The nanobody in this run covered a patch of strand, helix and loop on a thioredoxin-like fold domain-containing protein from a hydrothermal vent metagenome. The patch offered exposed backbone, hydrophobic side chains and some charged ones. Nothing was tested at the bench: all structures and binding effects are model predictions.

Target: MRVNIQLILGKQTTQSQATQNIWQSTCDDMALSLQVASTENEDGQLLVETLALRTLPALVVDSRVIAVGHPDKISATKILQSLKEKN

Starting nanobody: QVQLQESGGGLVQAGGSLRLSCAASGNILGIKNAGWYRQAPGKERELVASITANGSTNYADSVKGRFTISRDNAKNTVYLQMNSLKPEDTAVYYCAADVLVRQPGFYVLTSEYDYWGQGTQVTVSS

The predicted pose of the binder on its target:
């Protein structure tokens, strides 16, 4: 199964880096590819506008916002596993 | 708890109009994808209209040009404007939506269209 998983970050902070590391690690564990963008550049700004994102960081799967904020590793794993099981 | 509440149904003569509302409440950040479905007696529930979080819409062929789905994100509300109503539009109308639900430190999307309202009756007389 091929899915488009994107993490859109706001301002770079220690917390946003920790959240990126959690989502990346979770995707790696599940052999999933993660694309990362930040509102500090045009690609991230365009994604926020196109997807109507109001709160960041946001995890987006196939153009749908799945999670917002800063989940821990256990929560991130459950979120992505739930999506695979539904499909 | 997350709840969806439909309103705006009723009895209307053919050619008339109704506006349905679906308000979401609870510990949520907002409605993402949403849709209106209808079910007439003895028939299967069918999709009438859908709207994505970014405003893209889709309509059943039977309602194109007559019905308009819209949303007000500040009110966590989705609308269905129904114009030029026909007797075959008679049905119970249901709202369904994905919502972002509060968790400690984050919000997470519920399963796609797992939250449904109780329905509102629309009756179109000839």
């Amino acid at each position: 199964m091929r899915v488009n998983i994107q993490l859109i970050l706001g301002k770079q902070t220690t917390q946003s880096q920790a959240t990126q590391n959690i989502w990346q690690s979770t995707c790696d564990d599940m052999a999933l590819s993660l694309q990362v963008a930040s509102t500090e550049n045009e690609d991230g700004q365009l994604l926020v506008e196109t997807l109507a994102l109001r709160t960041l960081p946001a995890l987006v799967v196939d153009s749908r916002v799945i999670a917002v904020g800063h989940p821990d590793k256990i929560s991130a794993t459950k979120i992505l596993q739930s999506l695979k099981e539904k499909n | 708890q997350v709840q969806l509440q439909e309103s705006g149904g009723g009895l209307v003569q053919a050619g008339g109009s109704l506006r349905l509302s679906c308000a979401a409440s609870g510990n949520i950040l907002g409605i993402k994808n949403a849709g209106w479905y209808r079910q007439a007696p003895g028939k299967e529930r069918e999709l009438v209209a859908s709207i994505t979080a970014n405003g893209s819409t889709n309509y059943a062929d039977s309602v194109k040009g007559r019905f308009t789905i819209s949303r007000d994100n500040a009110k966590n509300t989705v609308y269905l404007q129904m114009n030029s109503l026909k007797p075959e539009d008679t049905a119970v109308y249901y709202c369904a939506a994905d919502v972002l639900v509060r968790q400690p430190g984050f919000y997470v999307l519920t399963s796609e269209y797992d939250y449904w309202g109780q329905g509102t009756q629309v009756t179109v007389s000839s």

Numbering is sequential along each chain, rather than by an antibody scheme. Each step edited the parent sequence, the best nanobody up to that point.

## Step 1: CDR1

p.Leu29Thr + p.Lys32His scored below the parent sequence. Binder Leu29 had grazed target Arg54 and Thr55, while Lys32 rested on target Val65. The variant had no reliable pose, leaving the cause unclear.

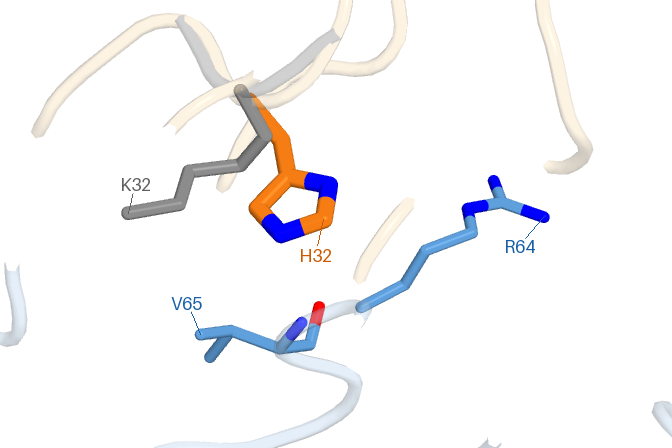
p.Lys32His overlaid on the parent pose near target Arg64 and Val65, with the old side chain gray, the new one orange and target residues blue. In every panel, a dashed line is a polar contact in that particular model; the text goes by what most predictions agree on, which may be fewer bonds.

## Step 2: CDR3

p.Gln103Ser + p.Phe106Gly lowered predicted affinity, and the model could not place the variant confidently. Binder Gln103 had lacked a steady partner, but Phe106 had lain against target Gly69, Pro71, Ser75 and Ile79. Losing that ring was the likelier cost.

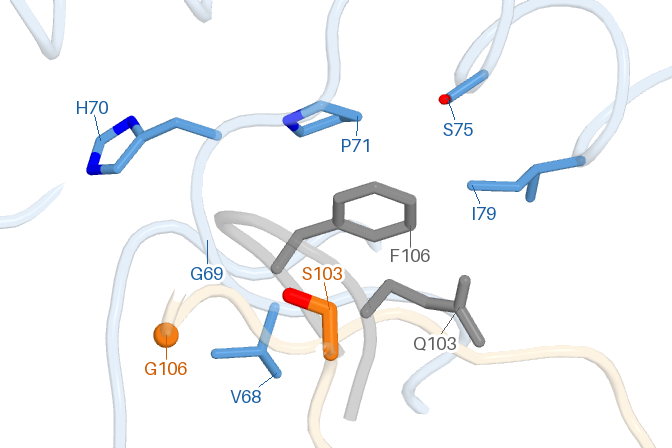
p.Phe106Gly and p.Gln103Ser overlaid on the parent pose near target Gly69, Pro71 and Ile79.

## Step 3: CDR1 and CDR2

p.Asn33Trp + p.Asn54Val was predicted to weaken binding. Binder Asn33 had brushed target Arg64, and binder Asn54 had hydrogen-bonded to the backbone of target Thr50. Valine's side chain cannot make that bond, and tryptophan may have been too bulky, but no dependable pose emerged to check either idea.

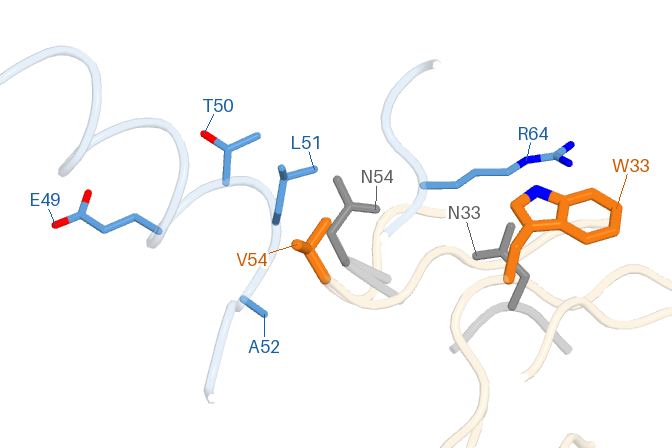
p.Asn54Val and p.Asn33Trp with target Thr50, Leu51 and Arg64.

## Step 4: CDR3

p.Phe106Tyr + p.Glu112Asp scored level with the parent sequence, which stayed in place. Binder Tyr106 preserved the ring's packing, reached target His70 and hydrogen-bonded to target Ser75. Binder Asp112, unlike the glutamate, formed salt bridges with target Arg64 and Lys86. The cost of pulling polar groups from water may have offset these additions.

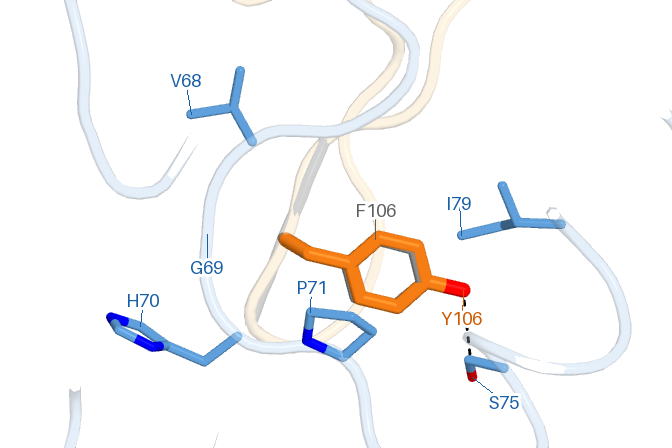
p.Phe106Tyr with target His70, Pro71, Ser75 and Ile79.

## Step 5: CDR3

With p.Leu109Phe + p.Glu112Trp, predicted affinity was lower. Binder Leu109 had packed against target Val65 and Ile66 and paired backbones with Ile66, whereas Glu112 had no lasting contact. The larger side chains may have disturbed that arrangement, though the variant's position was too uncertain to tell.

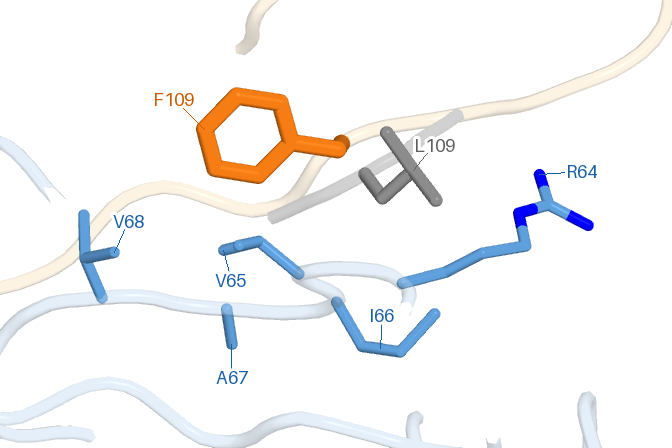
p.Leu109Phe with target Val65, Ile66 and Ala67.

## Step 6: CDR1

p.Lys32Glu + p.Asn33Asp scored far above the parent sequence and replaced it. Binder residue 32 traded packing on target Val65 for a salt bridge with target Arg54, and residue 33 turned a glancing contact with target Arg64 into another. The backbone of binder Ile31 also gained a hydrogen bond to target Arg54.

Swapping a positive charge for acids probably suited this arginine-bearing surface, although neither edit was tried alone. The gain came even though binder Arg71 now sat near the like-charged target Arg54.

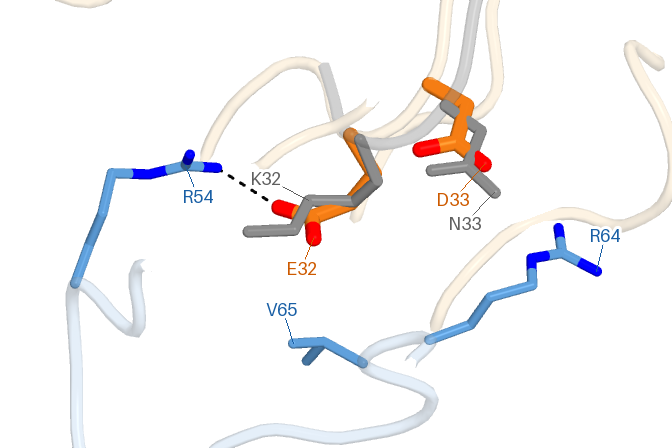
p.Lys32Glu and p.Asn33Asp with target Arg54, Arg64 and Val65.

## Step 7: CDR2 and CDR3

p.Asn54Leu + p.Gly105Phe was predicted to weaken binding sharply. Binder Leu54 packed on target Leu51, which the asparagine had only skimmed, and binder Phe105 kept the backbone hydrogen bond to target His70. These contacts do not explain the drop. Possibly the loop needed a backbone shape that glycine adopts more easily.

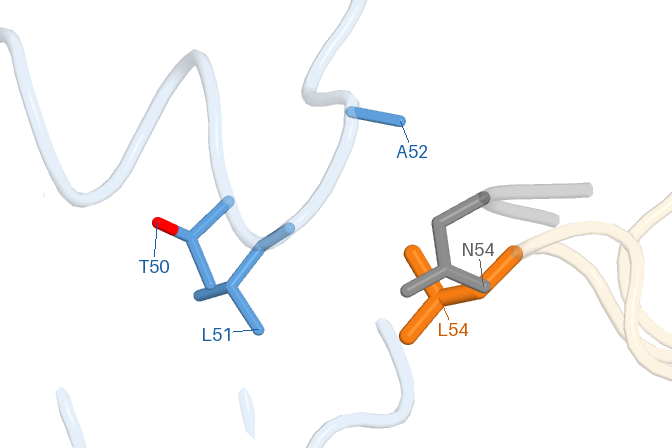
p.Asn54Leu with target Thr50, Leu51 and Ala52.

## Step 8: CDR1 and CDR3

p.Ile31Leu + p.Leu109Phe scored below the parent sequence. Binder residue 31 retained its backbone bond to target Arg54. Binder Phe109 kept its packing and backbone pairing with target Ile66 and also leaned on target Arg64. Neither position lost a contact, so the cause was unclear.

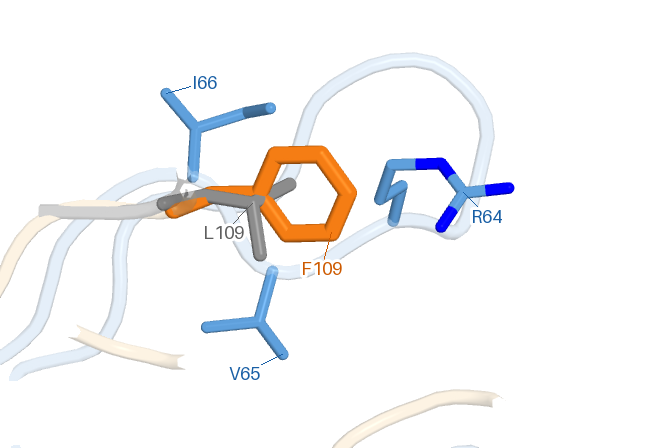
p.Leu109Phe with target Arg64, Val65 and Ile66.

## Step 9: CDR1

Predicted affinity was much lower with p.Leu29Pro + p.Glu32Lys, and no trustworthy pose remained. Binder Leu29 had packed on target Val68, and Glu32 had paired with target Arg54. Lysine would be expected to repel that arginine, while proline may have distorted the loop.

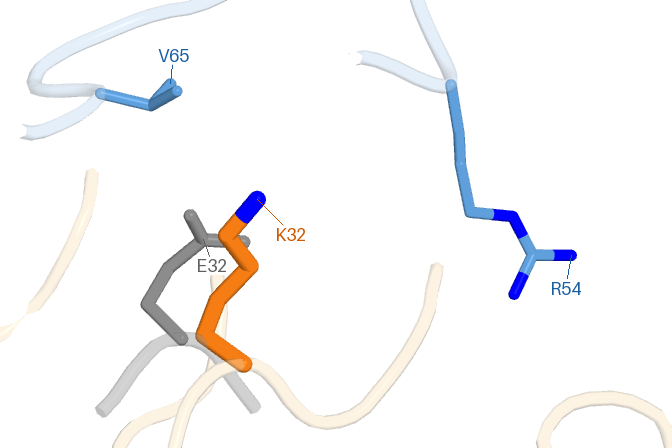
p.Glu32Lys with target Arg54 and Val65.

## Step 10: CDR3

p.Leu100Ile + p.Tyr107Phe scored far below the parent sequence. Binder Leu100 had rested on target Val65, and Tyr107 had paired backbones with target Val68. Moving a branch point and removing a hydroxyl look like modest changes, yet the model no longer settled on a complex. The old contacts do not reveal why.

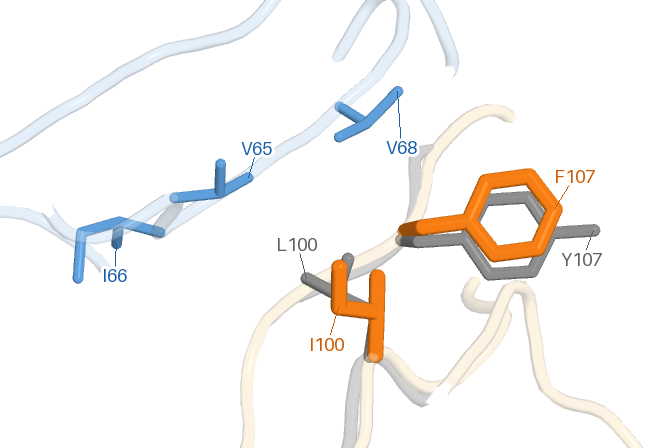
p.Tyr107Phe and p.Leu100Ile with target Val65, Ile66 and Val68.

## Step 11: CDR1 and CDR3

For p.Leu29Pro + p.Leu100Arg, the model predicted much weaker binding and gave no firm pose. The binder's leucines had covered target Val68 and Val65, respectively. Both hydrophobic contacts were put at risk, and the new arginine may have brought unwelcome positive charge near target Arg64.

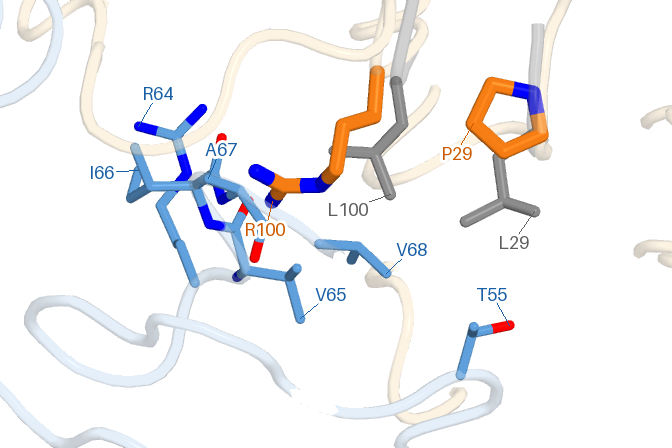
p.Leu100Arg and p.Leu29Pro overlaid on the parent pose near target Arg64, Val65 and Val68.

## Step 12: CDR2

p.Ala53Gly + p.Asn54Thr raised predicted affinity, and both edits were carried forward. Binder residue 53 still just grazed target Ala52, while Thr54 packed on target Leu51. Elsewhere, binder Glu32 gained packing on target Val65 and a hydrogen bond to its backbone. Leucine had also reached Leu51 in step 7, so that contact alone was no guarantee; a subtle resettling of the loops may have mattered.

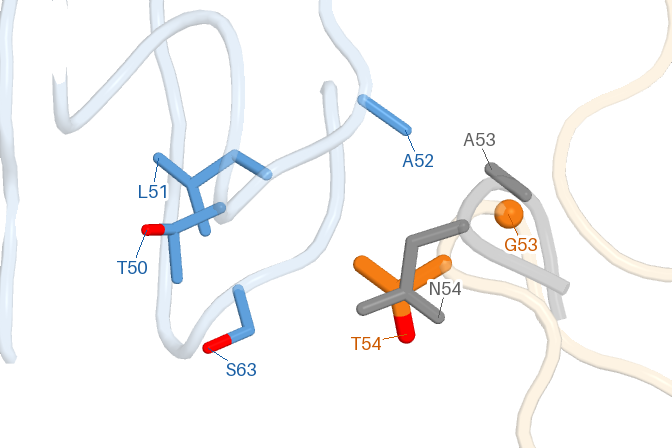
p.Asn54Thr and p.Ala53Gly with target Thr50, Leu51 and Ala52.

## Step 13: CDR3

p.Val108Leu + p.Glu112Asp was predicted to strengthen binding and became the parent sequence. Binder Leu108 packed on target Ile79, as valine had. Residue 112 lost its faint touch with target Lys86, and the salt bridges of step 4 did not return. Leucine's longer reach may have improved the fit, but the edits were not separated.

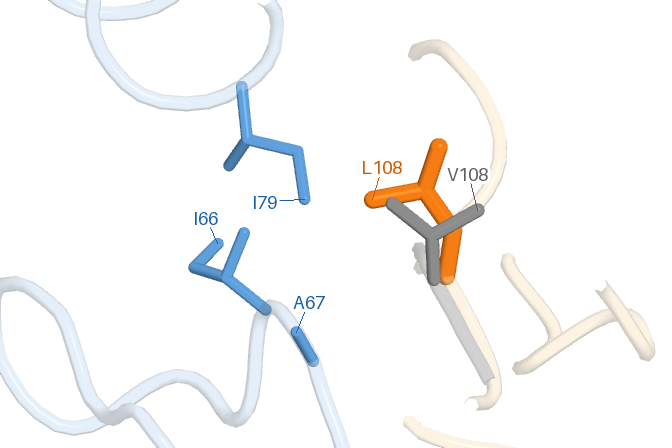
p.Val108Leu with target Ile66, Ala67 and Ile79.

## Step 14: CDR3

p.Phe106Gly + p.Leu108Phe scored far below the parent sequence. Binder Gly106 only brushed target Val68 and Gly69, giving up the ring's broad packing. Binder Phe108 spread from target Ile79 onto Ala67 and Pro71, but apparently could not substitute. Together with step 2, this suggested that the ring belonged at 106.

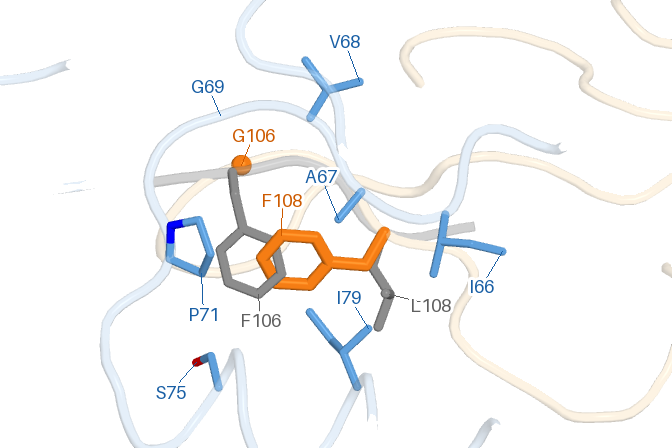
p.Phe106Gly and p.Leu108Phe with target Ala67, Pro71, Ser75 and Ile79.

## Step 15: CDR1 and CDR2

p.Leu29Thr + p.Thr54Asp cut predicted affinity steeply. Binder Thr29 merely skimmed target Arg54, Thr55 and Val68, although binder Tyr107 now packed on Val68. Binder Asp54 still lay against target Leu51. Losing leucine's packing and setting a charge beside a hydrophobic residue could each have contributed.

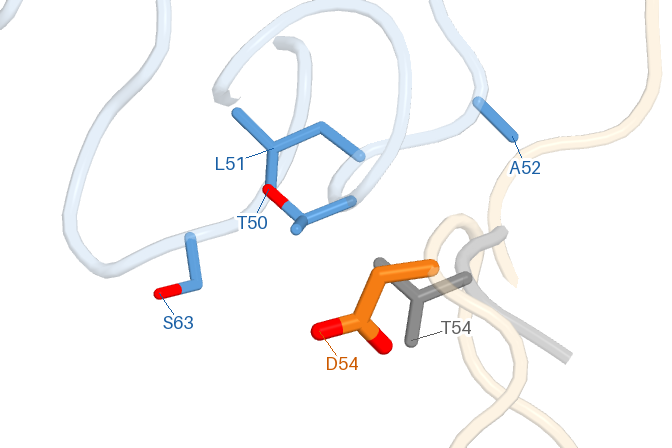
p.Thr54Asp with target Thr50, Leu51 and Ala52.

## Step 16: CDR1

p.Leu29Arg + p.Asp33Gly was predicted to weaken binding. Binder Arg29 exchanged packing on target Val68 for a hydrogen bond to target Thr55, and Gly33 lost the salt bridge with target Arg64. Binder Tyr107 again packed on Val68, but the new contacts seemingly did not repay the losses.

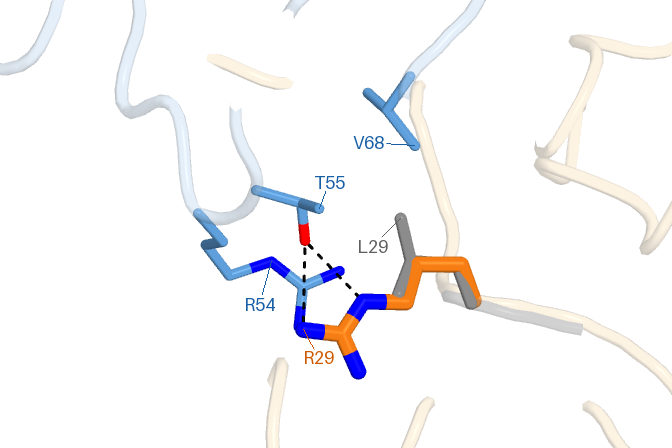
p.Leu29Arg with target Arg54, Thr55 and Val68.

## Step 17: CDR3

p.Leu100Met + p.Asp112Asn scored below the parent sequence. Binder residue 100 shifted from target Val65 to Ala67 and Val68, while 112 remained without a steady partner. Binder Tyr107 and Leu109 gained packing on target Val68 and Arg64, respectively. However, binder Leu29 lost Val68, and Glu32 lost its bond to the Val65 backbone. Methionine may have displaced CDR1, though removing an acid could also have mattered.

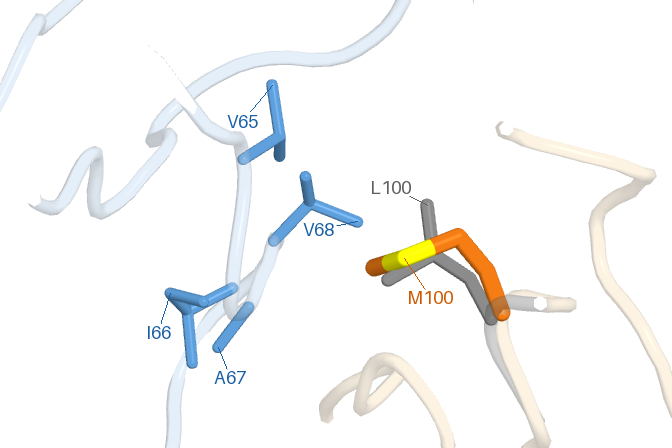
p.Leu100Met with target Val65, Ala67 and Val68.

## The resulting design

The overall best came from step 13 and carried p.Lys32Glu + p.Asn33Asp + p.Ala53Gly + p.Asn54Thr + p.Val108Leu + p.Glu112Asp. It scored far above the starting nanobody, with a confidently predicted interface.

Final nanobody: QVQLQESGGGLVQAGGSLRLSCAASGNILGIEDAGWYRQAPGKERELVASITGTGSTNYADSVKGRFTISRDNAKNTVYLQMNSLKPEDTAVYYCAADVLVRQPGFYLLTSDYDYWGQGTQVTVSS

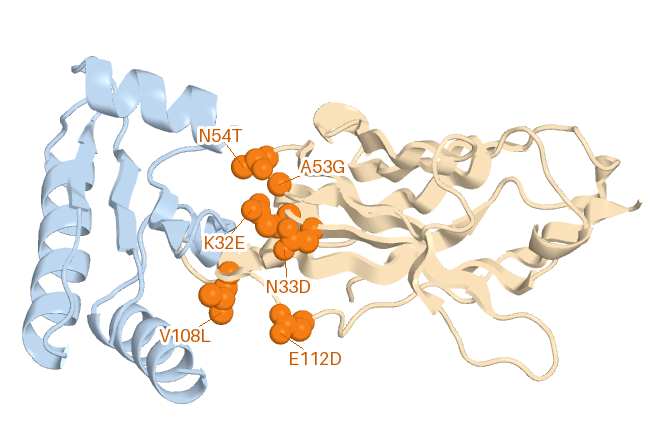
The final complex, with the target pale blue, the binder pale orange and side chains that differ from the start as orange spheres.

## What this target wants

The predictions favored a CDR3 running along the target's exposed backbone, with binder Gly105, Tyr107 and Leu109 hydrogen-bonded to target His70, Val68 and Ile66. They also favored an aromatic ring at binder 106 over target Pro71 and Ile79, and leucines at 29, 100, 108 and 109 against target Val68, Val65, Ile79 and Ile66, respectively.

Acids suited the neighboring surface. Binder Asp33 and Asp98 paired with target Arg64, while Glu32, first modelled against target Arg54, ended up bonded to the backbone of target Val65. In CDR2, the favored pair was Gly53 with Thr54, the latter resting on target Leu51.

Because edits came in pairs, the warnings are tentative. The predictions argued against stripping the ring from binder 106, replacing Leu29 or Leu100, adding bulk at 105 or 109, and putting positive charge into CDR1.